# A minibinder against RecX

The target was the bacterial regulatory protein RecX.

Target sequence: MARIMELGYLDDAEYTLRRARLLAERGYGDFSIESSLEGLGLPAQMIYDALMKIREEFAEENRIAMLMEKRDGTNRQKMIRFLAGRGFPFDKILNVMGGDD

Starting binder sequence: QKFGYTPPPKNFKNLSEEEKKKFRRKRKIEFHINKLSVRLYEENPNRTKEQVKEALLKNLDSFGGIKFSDEDIEEIAEALYKMIKRLLRSQ

Folding the sequences together gives this model.
Amino acid sequence: MARIMELGYLDDAEYTLRRARLLAERGYGDFSIESSLEGLGLPAQMIYDALMKIREEFAEENRIAMLMEKRDGTNRQKMIRFLAGRGFPFDKILNVMGGDD
Amino acid sequence: QKFGYTPPPKNFKNLSEEEKKKFRRKRKIEFHINKLSVRLYEENPNRTKEQVKEALLKNLDSFGGIKFSDEDIEEIAEALYKMIKRLLRSQ
């Protein structure tokens, strides 16, 4: 409430998008971004509009690939646990990691 | 299978309020299934489906106070079991 009120009522949608973008750039999946923004009390409509925009800018698959590259040398099981904890869905994690080969 | 992965909606604003609520509930459940699956796998990757259901019932608090029917419990346990076996095969 207080932090959102301090940012101005006319810019709530812009704040939501900026916050979502920062979290995506830090390597969080849409599940985690949604949960974080909901915890701030932001309206669901603004959250999903932001996630739709961020998906176009930086798809979850690309965020996963970025994290895998930054954490080169992490074993497969530890990587899966890490990515799931970041809020990425298993289908995307396994597809990017090539786990079925 | 009722629970797997439901992507963020492309047309959320076009959904009725009832559809919006159902969609958010489903995504929250799927998020918690992902997290619980990893934990249960790490504890014991060889649980039977019945043992996964027993573990689910002991961990309902992890779903943020969402209330579940018996049918929901069976479907969540099935999703957890499938994800644990997927993790086991991916090694």
């Amino acid at each position: 409430m207080a932090r959102i009120m301090e940012l101005g009522y006319l810019d709530d949608a812009e704040y939501t998008l900026r916050r979502a973008r920062l979290l995506a750039e830090r390597g969080y999946g849409d599940f985690s971004i949604e949960s974080s923004l909901e915890g701030l009390g932001l309206p669901a409509q603004m959250i999903y509009d932001a996630l739709m925009k961020i998906r176009e800018e930086f798809a979850e698959e690309n965020r996963i690939a970025m994290l895998m590259e930054k954490r080169d040398g992490t074993n497969r099981q530890k990587m899966i646990r890490f990515l799931a904890g970041r809020g990425f869905p298993f289908d995307k994690i396994l597809n990017v990691m090539g786990g079925d080969d | 299978q009722k629970f797997g992965y439901t992507p963020p909606p492309k047309n959320f604003k076009n959904l009725s309020e009832e559809e919006k609520k159902k969609f958010r509930r489903k995504r929250k459940i799927e998020f918690h299934i992902n997290k619980l699956s990893v934990r249960l796998y790490e504890e014991n990757p060889n649980r039977t489906k019945e043992q996964v259901k027993e573990a689910l019932l002991k961990n309902l608090d992890s779903f943020g106070g969402i209330k579940f029917s018996d049918e929901d419990i069976e479907e969540i346990a099935e999703a957890l079991y499938k994800m644990i076996k997927r993790l086991l095969r991916s090694q």

Every structure here, and every gain, loss or tie in binding, was estimated by computation rather than measured.

## Helix 1 and the chain ends

The first design carried F31W. The binder's Phe31, in helix 1, had rested against the target's own Phe31 and Gly87. Binding was expected to be on par with that of the starting sequence, which remained the working design. Tryptophan touched the same two residues, so the larger ring apparently added little, and the binder's Lys28 lost its salt bridge to target Glu38.

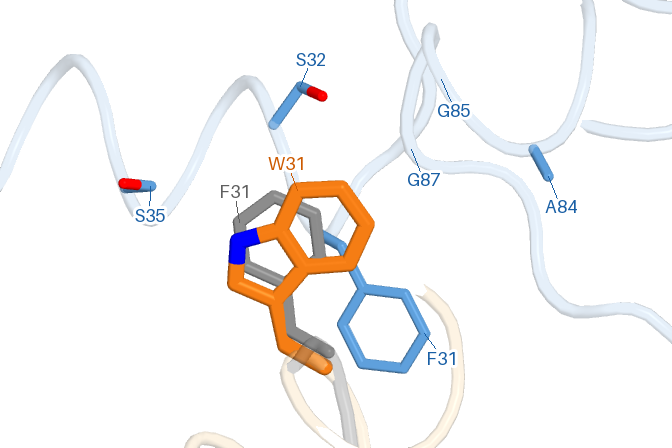
F31W near target Phe31, Ala84 and Gly87, with the old side chain gray, the new one orange and the target's residues blue. In every panel, a dashed line is a polar contact in that particular model; the description keeps to bonds found in a majority of the models.

Q91N shortened the binder's C-terminal residue, which had only grazed target Gln77. In the prediction, this looked like a wash. Asparagine made a hydrogen bond to Gln77, but such a bond may be worth little at a mobile chain end.

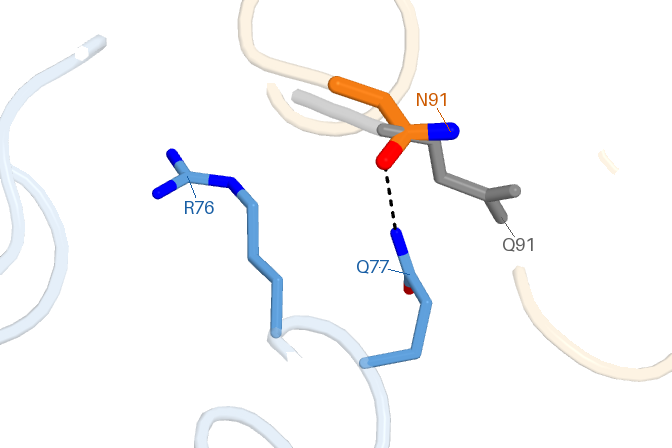
Q91N beside target Arg76 and Gln77.

P8A+R27N+R86H altered three regions. In the binder's N-terminal loop, Pro8 had lain against target Asp30, Leu51 and Arg55. Arg27, in helix 1, had contacted target Phe31 and Tyr48 and paired with Glu34, while Arg86, in helix 3, had paired with target Asp91 and touched Leu94. Interaction was predicted to be strongly disfavoured. No reliable bound arrangement emerged, and although two salt-bridging arginines were gone, no single change could be blamed.

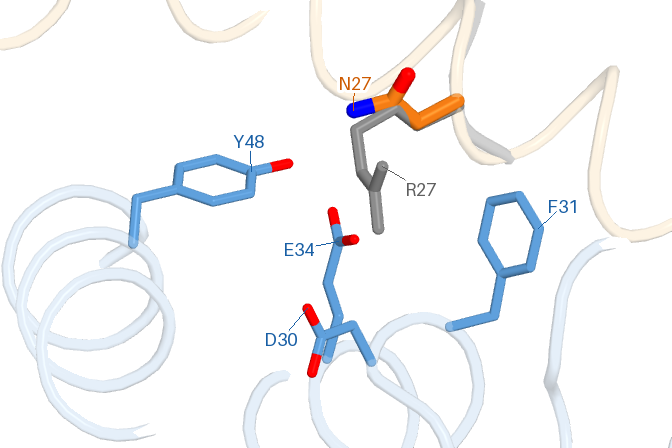
R27N near target Phe31, Glu34 and Tyr48, with the variant laid onto the earlier design's pose.

In Y5E+F23L+E42Q, the loop's Tyr5 had contacted target Phe31 and Pro89, while in helix 1, Phe23 had brushed target Tyr48 and Glu42 had formed a salt bridge with target Arg81. Expected binding matched the working design's. Glu5 made hydrogen bonds to the target backbone at Phe90 and Asp91, but sat near the like charge of Asp91. Leu23 had no lasting contact, and Gln42 held Arg81 through a hydrogen bond. Gains and losses may have cancelled.

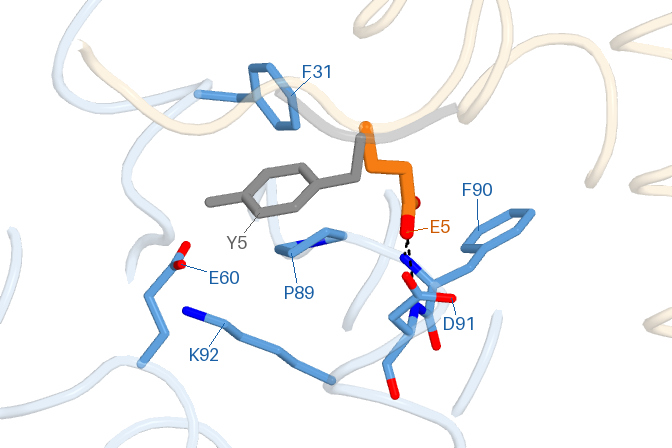
Y5E among target Phe31, Pro89, Phe90 and Asp91.

## Around the target's Phe31 and Tyr48

E30R reversed a charge in helix 1, where the binder's Glu30 had leaned on target Phe31. The modelled result was a large step backward. With no dependable pose, the cause was uncertain, though another positive charge one turn from the binder's Arg27 may have unsettled this patch.

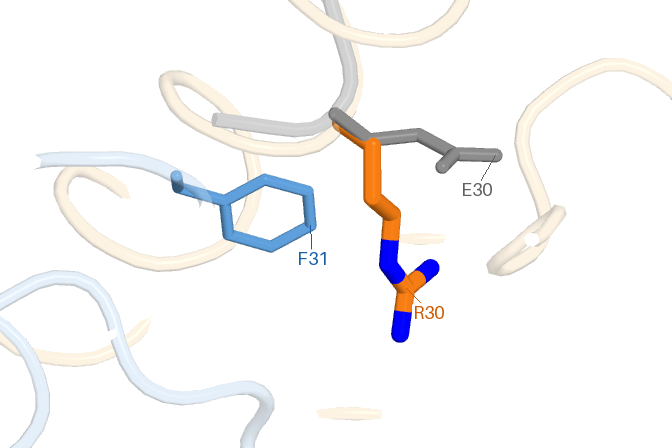
E30R beside target Phe31.

R27Q changed only the binder's Arg27, the partner of target Phe31, Glu34 and Tyr48. The computation heavily disfavoured this interaction and gave no trustworthy complex. Glutamine is shorter and uncharged, so the result suggested that the site needed arginine's reach, its charge opposite Glu34, or both.

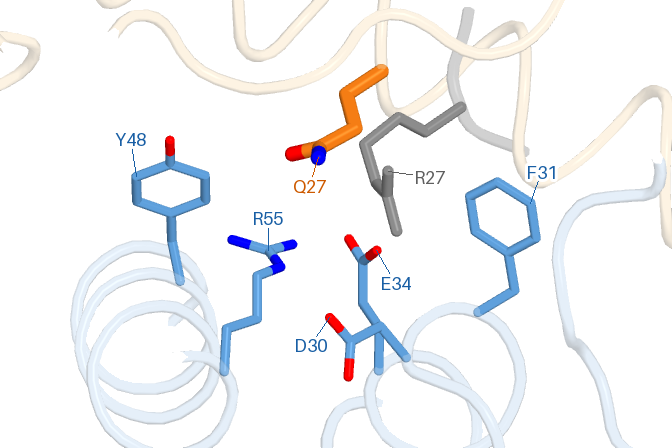
R27Q near target Phe31, Glu34 and Tyr48.

F23V trimmed the helix 1 ring that had scarcely reached target Tyr48. Binding was expected to be stronger, and this became the working design. Val23 made no persistent contact with the target, so the contacts did not explain the gain, particularly as leucine had also lost touch in an earlier design that only tied.

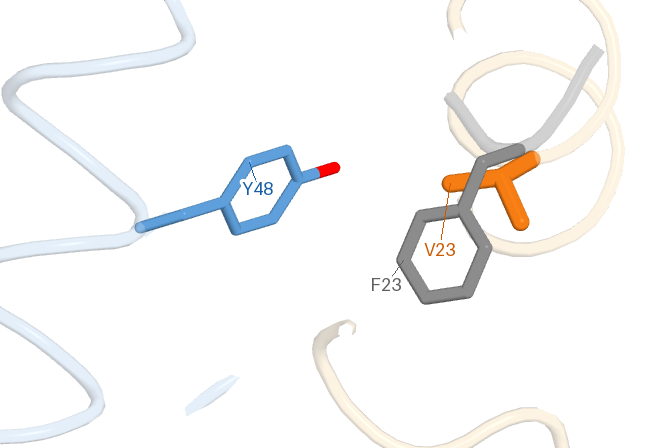
F23V near target Tyr48.

P8I replaced the binder's loop proline, which now sat against target Tyr48, Leu51 and Met52. The prediction marked a step backward. Isoleucine kept all three contacts, but the neighbouring Pro9 came away from Tyr48. Proline's ring restricts the backbone and probably helped hold the loop in shape.

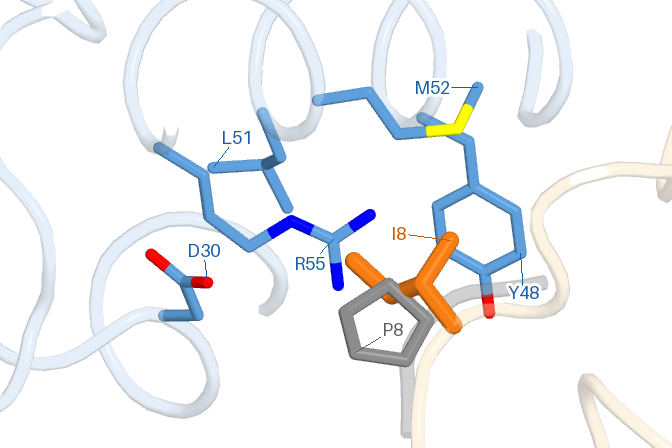
P8I against target Tyr48, Leu51 and Met52.

## Helix 3 and the N-terminal loop

R27E+M83Y+L87I replaced the binder's Arg27, still contacting target Phe31 and Glu34, and two hydrophobic residues of helix 3. Met83 had touched target Phe90, and Leu87 had touched both Ile80 and Phe90. Association was computed to be far less favourable, and no convincing pose was found. An acid facing Glu34 was a plausible cause, consistent with R27Q, but the helix 3 changes could not be judged separately.

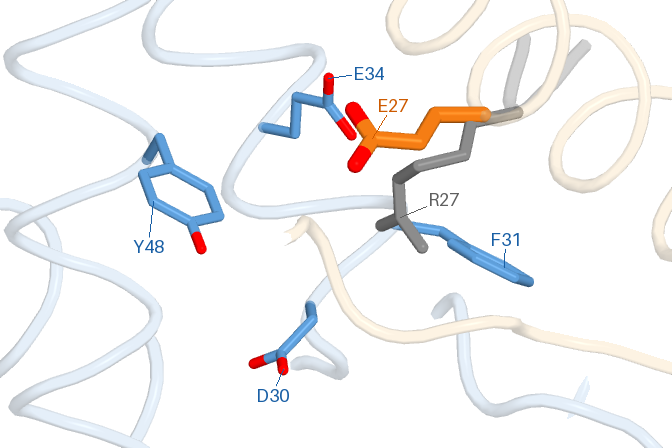
R27E near target Asp30, Phe31, Glu34 and Tyr48.

R86V shortened the helix 3 arginine that had lain along target Phe90 and Leu94 and paired with Asp91. Expected binding fell below the working design's. Valine only skimmed Leu94, suggesting that the position needed a long side chain able to offer both a nonpolar stem and a charged tip.

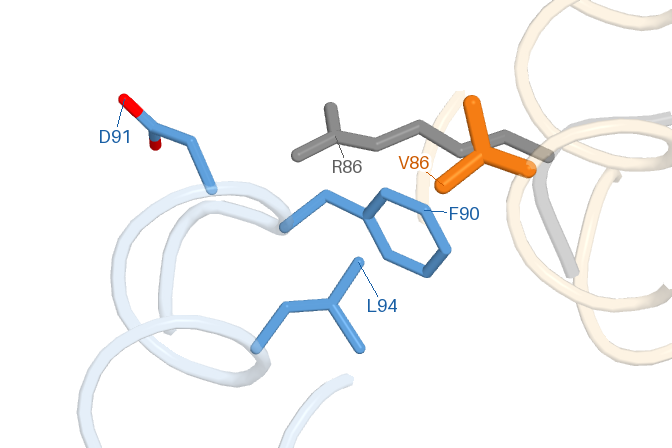
R86V near target Phe90, Asp91 and Leu94.

K10E reversed the charge of a binder loop residue that had touched target Met52. In the model this looked like an improvement, and it joined F23V in the working design. Glu10 still touched Met52, and the binder's Phe31 gained a contact with target Ser32. Neither observation clearly explained why the acid was preferred.

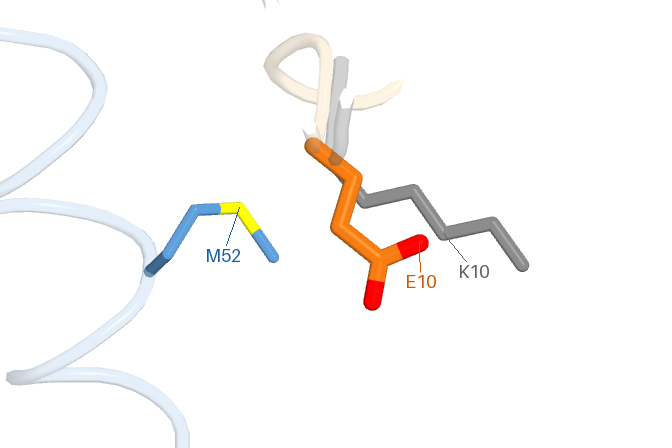
K10E beside target Met52.

## Helix 1, from the target's Glu38 to Arg81

Q1S+F31W+N34T combined a change at the binder's N-terminus, where Gln1 had no stable contact, with two in helix 1. There, Phe31 had met target Phe31, Ser32 and Gly87, and Asn34 had lightly touched target Phe31, Phe88, Pro89 and Phe90. Interaction was predicted to be favoured, and all three changes entered the working design.

Ser1 stayed clear of the target. Trp31 kept the old contacts and added a hydrogen bond to the backbone of target Ala84, while Thr34 settled against Ala84 and Phe90. The binder's Glu42 and Arg86 gained hydrogen bonds to target Gln77 and Asn95, respectively, although its Glu30 left target Phe31. Because F31W alone had been neutral earlier, the two helix changes may have cooperated, but their shares were unknown.

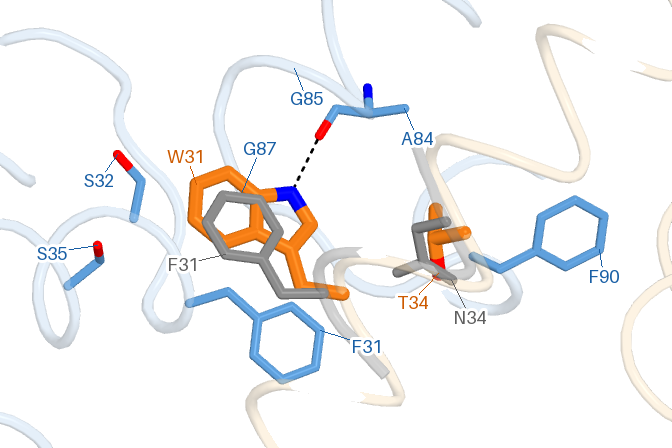
F31W and N34T among target Phe31, Ser32, Ala84, Gly87 and Phe90.

R24F replaced a helix 1 arginine that had paired with target Glu38 and touched Ala44 and Tyr48. Binding was expected to be about the same, so the working design stood. The ring gave up the salt bridge but lay against target Glu34, Glu38, Ala44 and Ile47, while the binder's loop traded some packing for hydrogen bonds. The new contacts seemed to offset those lost.

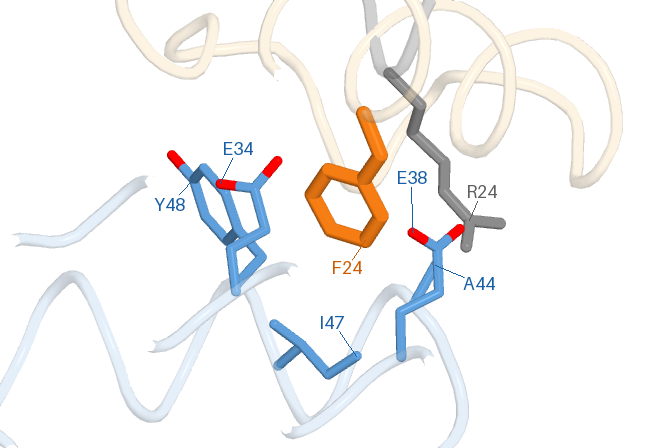
R24F among target Glu34, Glu38, Ala44, Ile47 and Tyr48.

In P9G+K13P+E42D, the binder's Pro9 had rested on target Tyr48, and Lys13 had made a backbone hydrogen bond to target Gln45. Glu42 had engaged target Gln77 and Arg81. The prediction showed a major setback. Gly9 exchanged packing for a backbone hydrogen bond to Tyr48, Pro13 touched Gln45 and Tyr48 without the former bond, and Asp42 kept only the Arg81 salt bridge. The binder's Glu10 also left target Met52. A reshaped loop, the shorter acid or both could have been responsible.

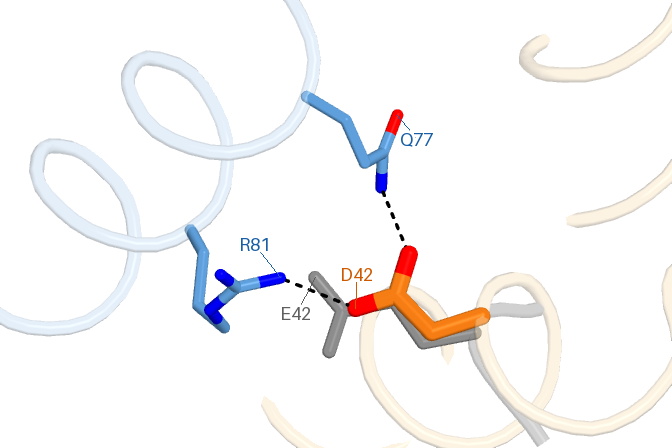
E42D beside target Gln77 and Arg81.

V38W enlarged a helix 1 residue that had sat against target Arg81. The modelled interaction was sharply disfavoured. Tryptophan still touched Arg81, but the binder's Trp31 lost its hydrogen bond to target Ala84, Thr34 left Ala84, and Tyr41 left target Gln77. The bulky ring probably propped the helix away from the surface.

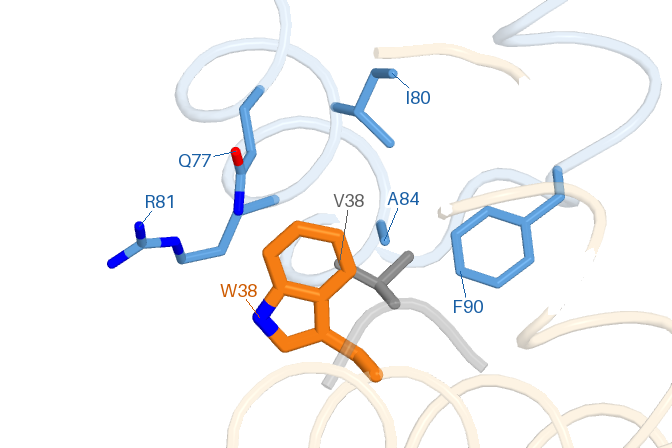
V38W among target Gln77, Arg81, Ala84 and Phe90.

In P7E+T34S+E42F, the binder's Pro7 had grazed target Arg55, Thr34 had fitted against target Ala84 and Phe90, and Glu42 had bonded to target Gln77 and Arg81. Expected binding was far weaker than the working design's. Glu7 formed salt bridges with target Arg55 and Lys92, but Ser34 made only glancing contacts, Phe42 offered packing without polar bonds, and Trp31 lost its bond to Ala84. The losses along helix 1 may have outweighed the new charge pairs.

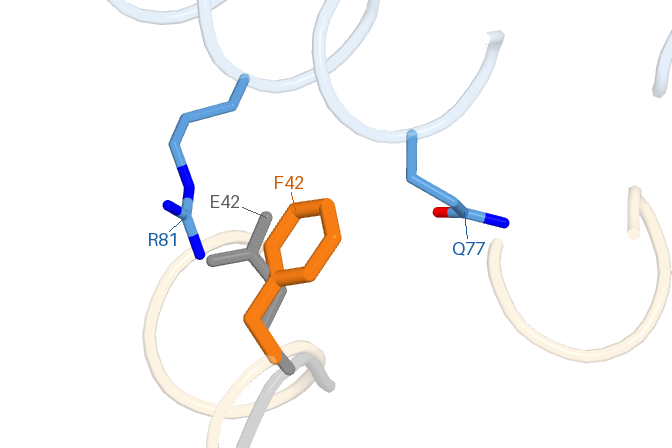
E42F beside target Gln77 and Arg81.

R24E+Y41I+E42D altered three helix 1 residues. Arg24 had contacted target Glu38, Ala44 and Tyr48, Tyr41 had touched target Gln77, and Glu42 had bridged Gln77 and Arg81. This was a predicted step backward. Glu24 hardly reached Ala44 and Tyr48, Ile41 shifted to Arg81, and Asp42 again kept only its salt bridge. The binder's Lys28 and Trp31 also lost their bonds to target Glu38 and Ala84. An acid near Glu38 and shorter side chains near Gln77 were both plausible liabilities.

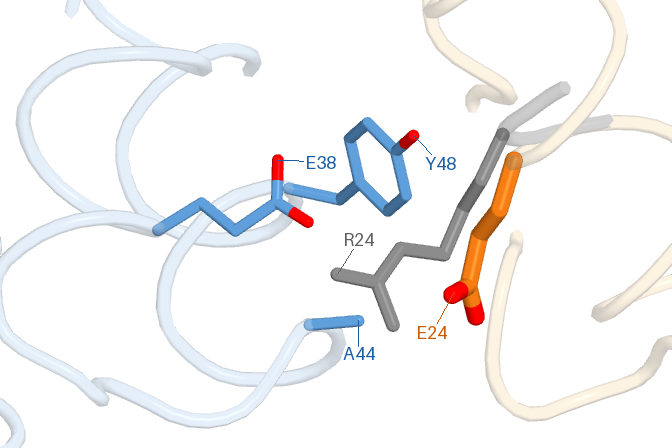
R24E near target Glu38, Ala44 and Tyr48.

## What RecX asks of a binder

The best design carried Q1S+K10E+F23V+F31W+N34T. It was predicted to bind far better than the starting design, with a confidently modelled interface.

Its sequence was: SKFGYTPPPENFKNLSEEEKKKVRRKRKIEWHITKLSVRLYEENPNRTKEQVKEALLKNLDSFGGIKFSDEDIEEIAEALYKMIKRLLRSQ

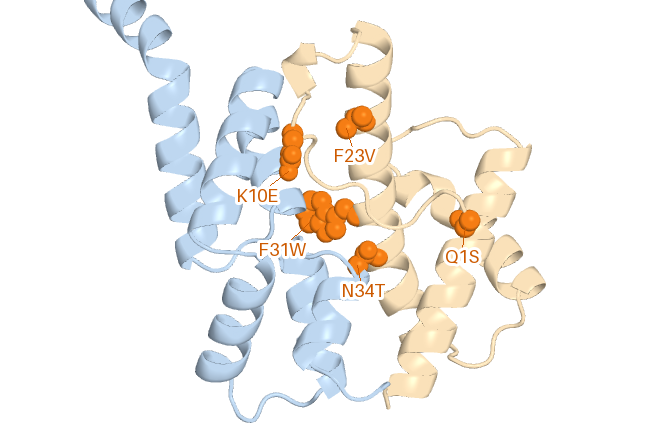
The whole final complex, with the target pale blue, the binder pale orange and the side chains that differ from the start as orange spheres.

The predictions favoured long, positive side chains opposite two target acids: the binder's Arg27 at Glu34 and Arg86 at Asp91. Between them, helix 1 did best with aromatic Trp31 by target Phe31 and Gly87, small Thr34 against Ala84 and Phe90, and compact Val38 against Arg81. A long polar residue at binder position 42 suited target Arg81, with glutamate also reaching Gln77. The binder's Met83 and Leu87 covered target Phe90, though neither was tested alone.

In the binder's loop, the predictions favoured Pro8 beside target Tyr48 and Leu51. They also preferred Glu10 and, in helix 1, Val23, for reasons the contacts left open. Position 24 accepted arginine or phenylalanine. The changes they argued against most clearly were removing either key arginine, placing arginine at position 30, swapping Pro8 for isoleucine and forcing a large ring into position 38.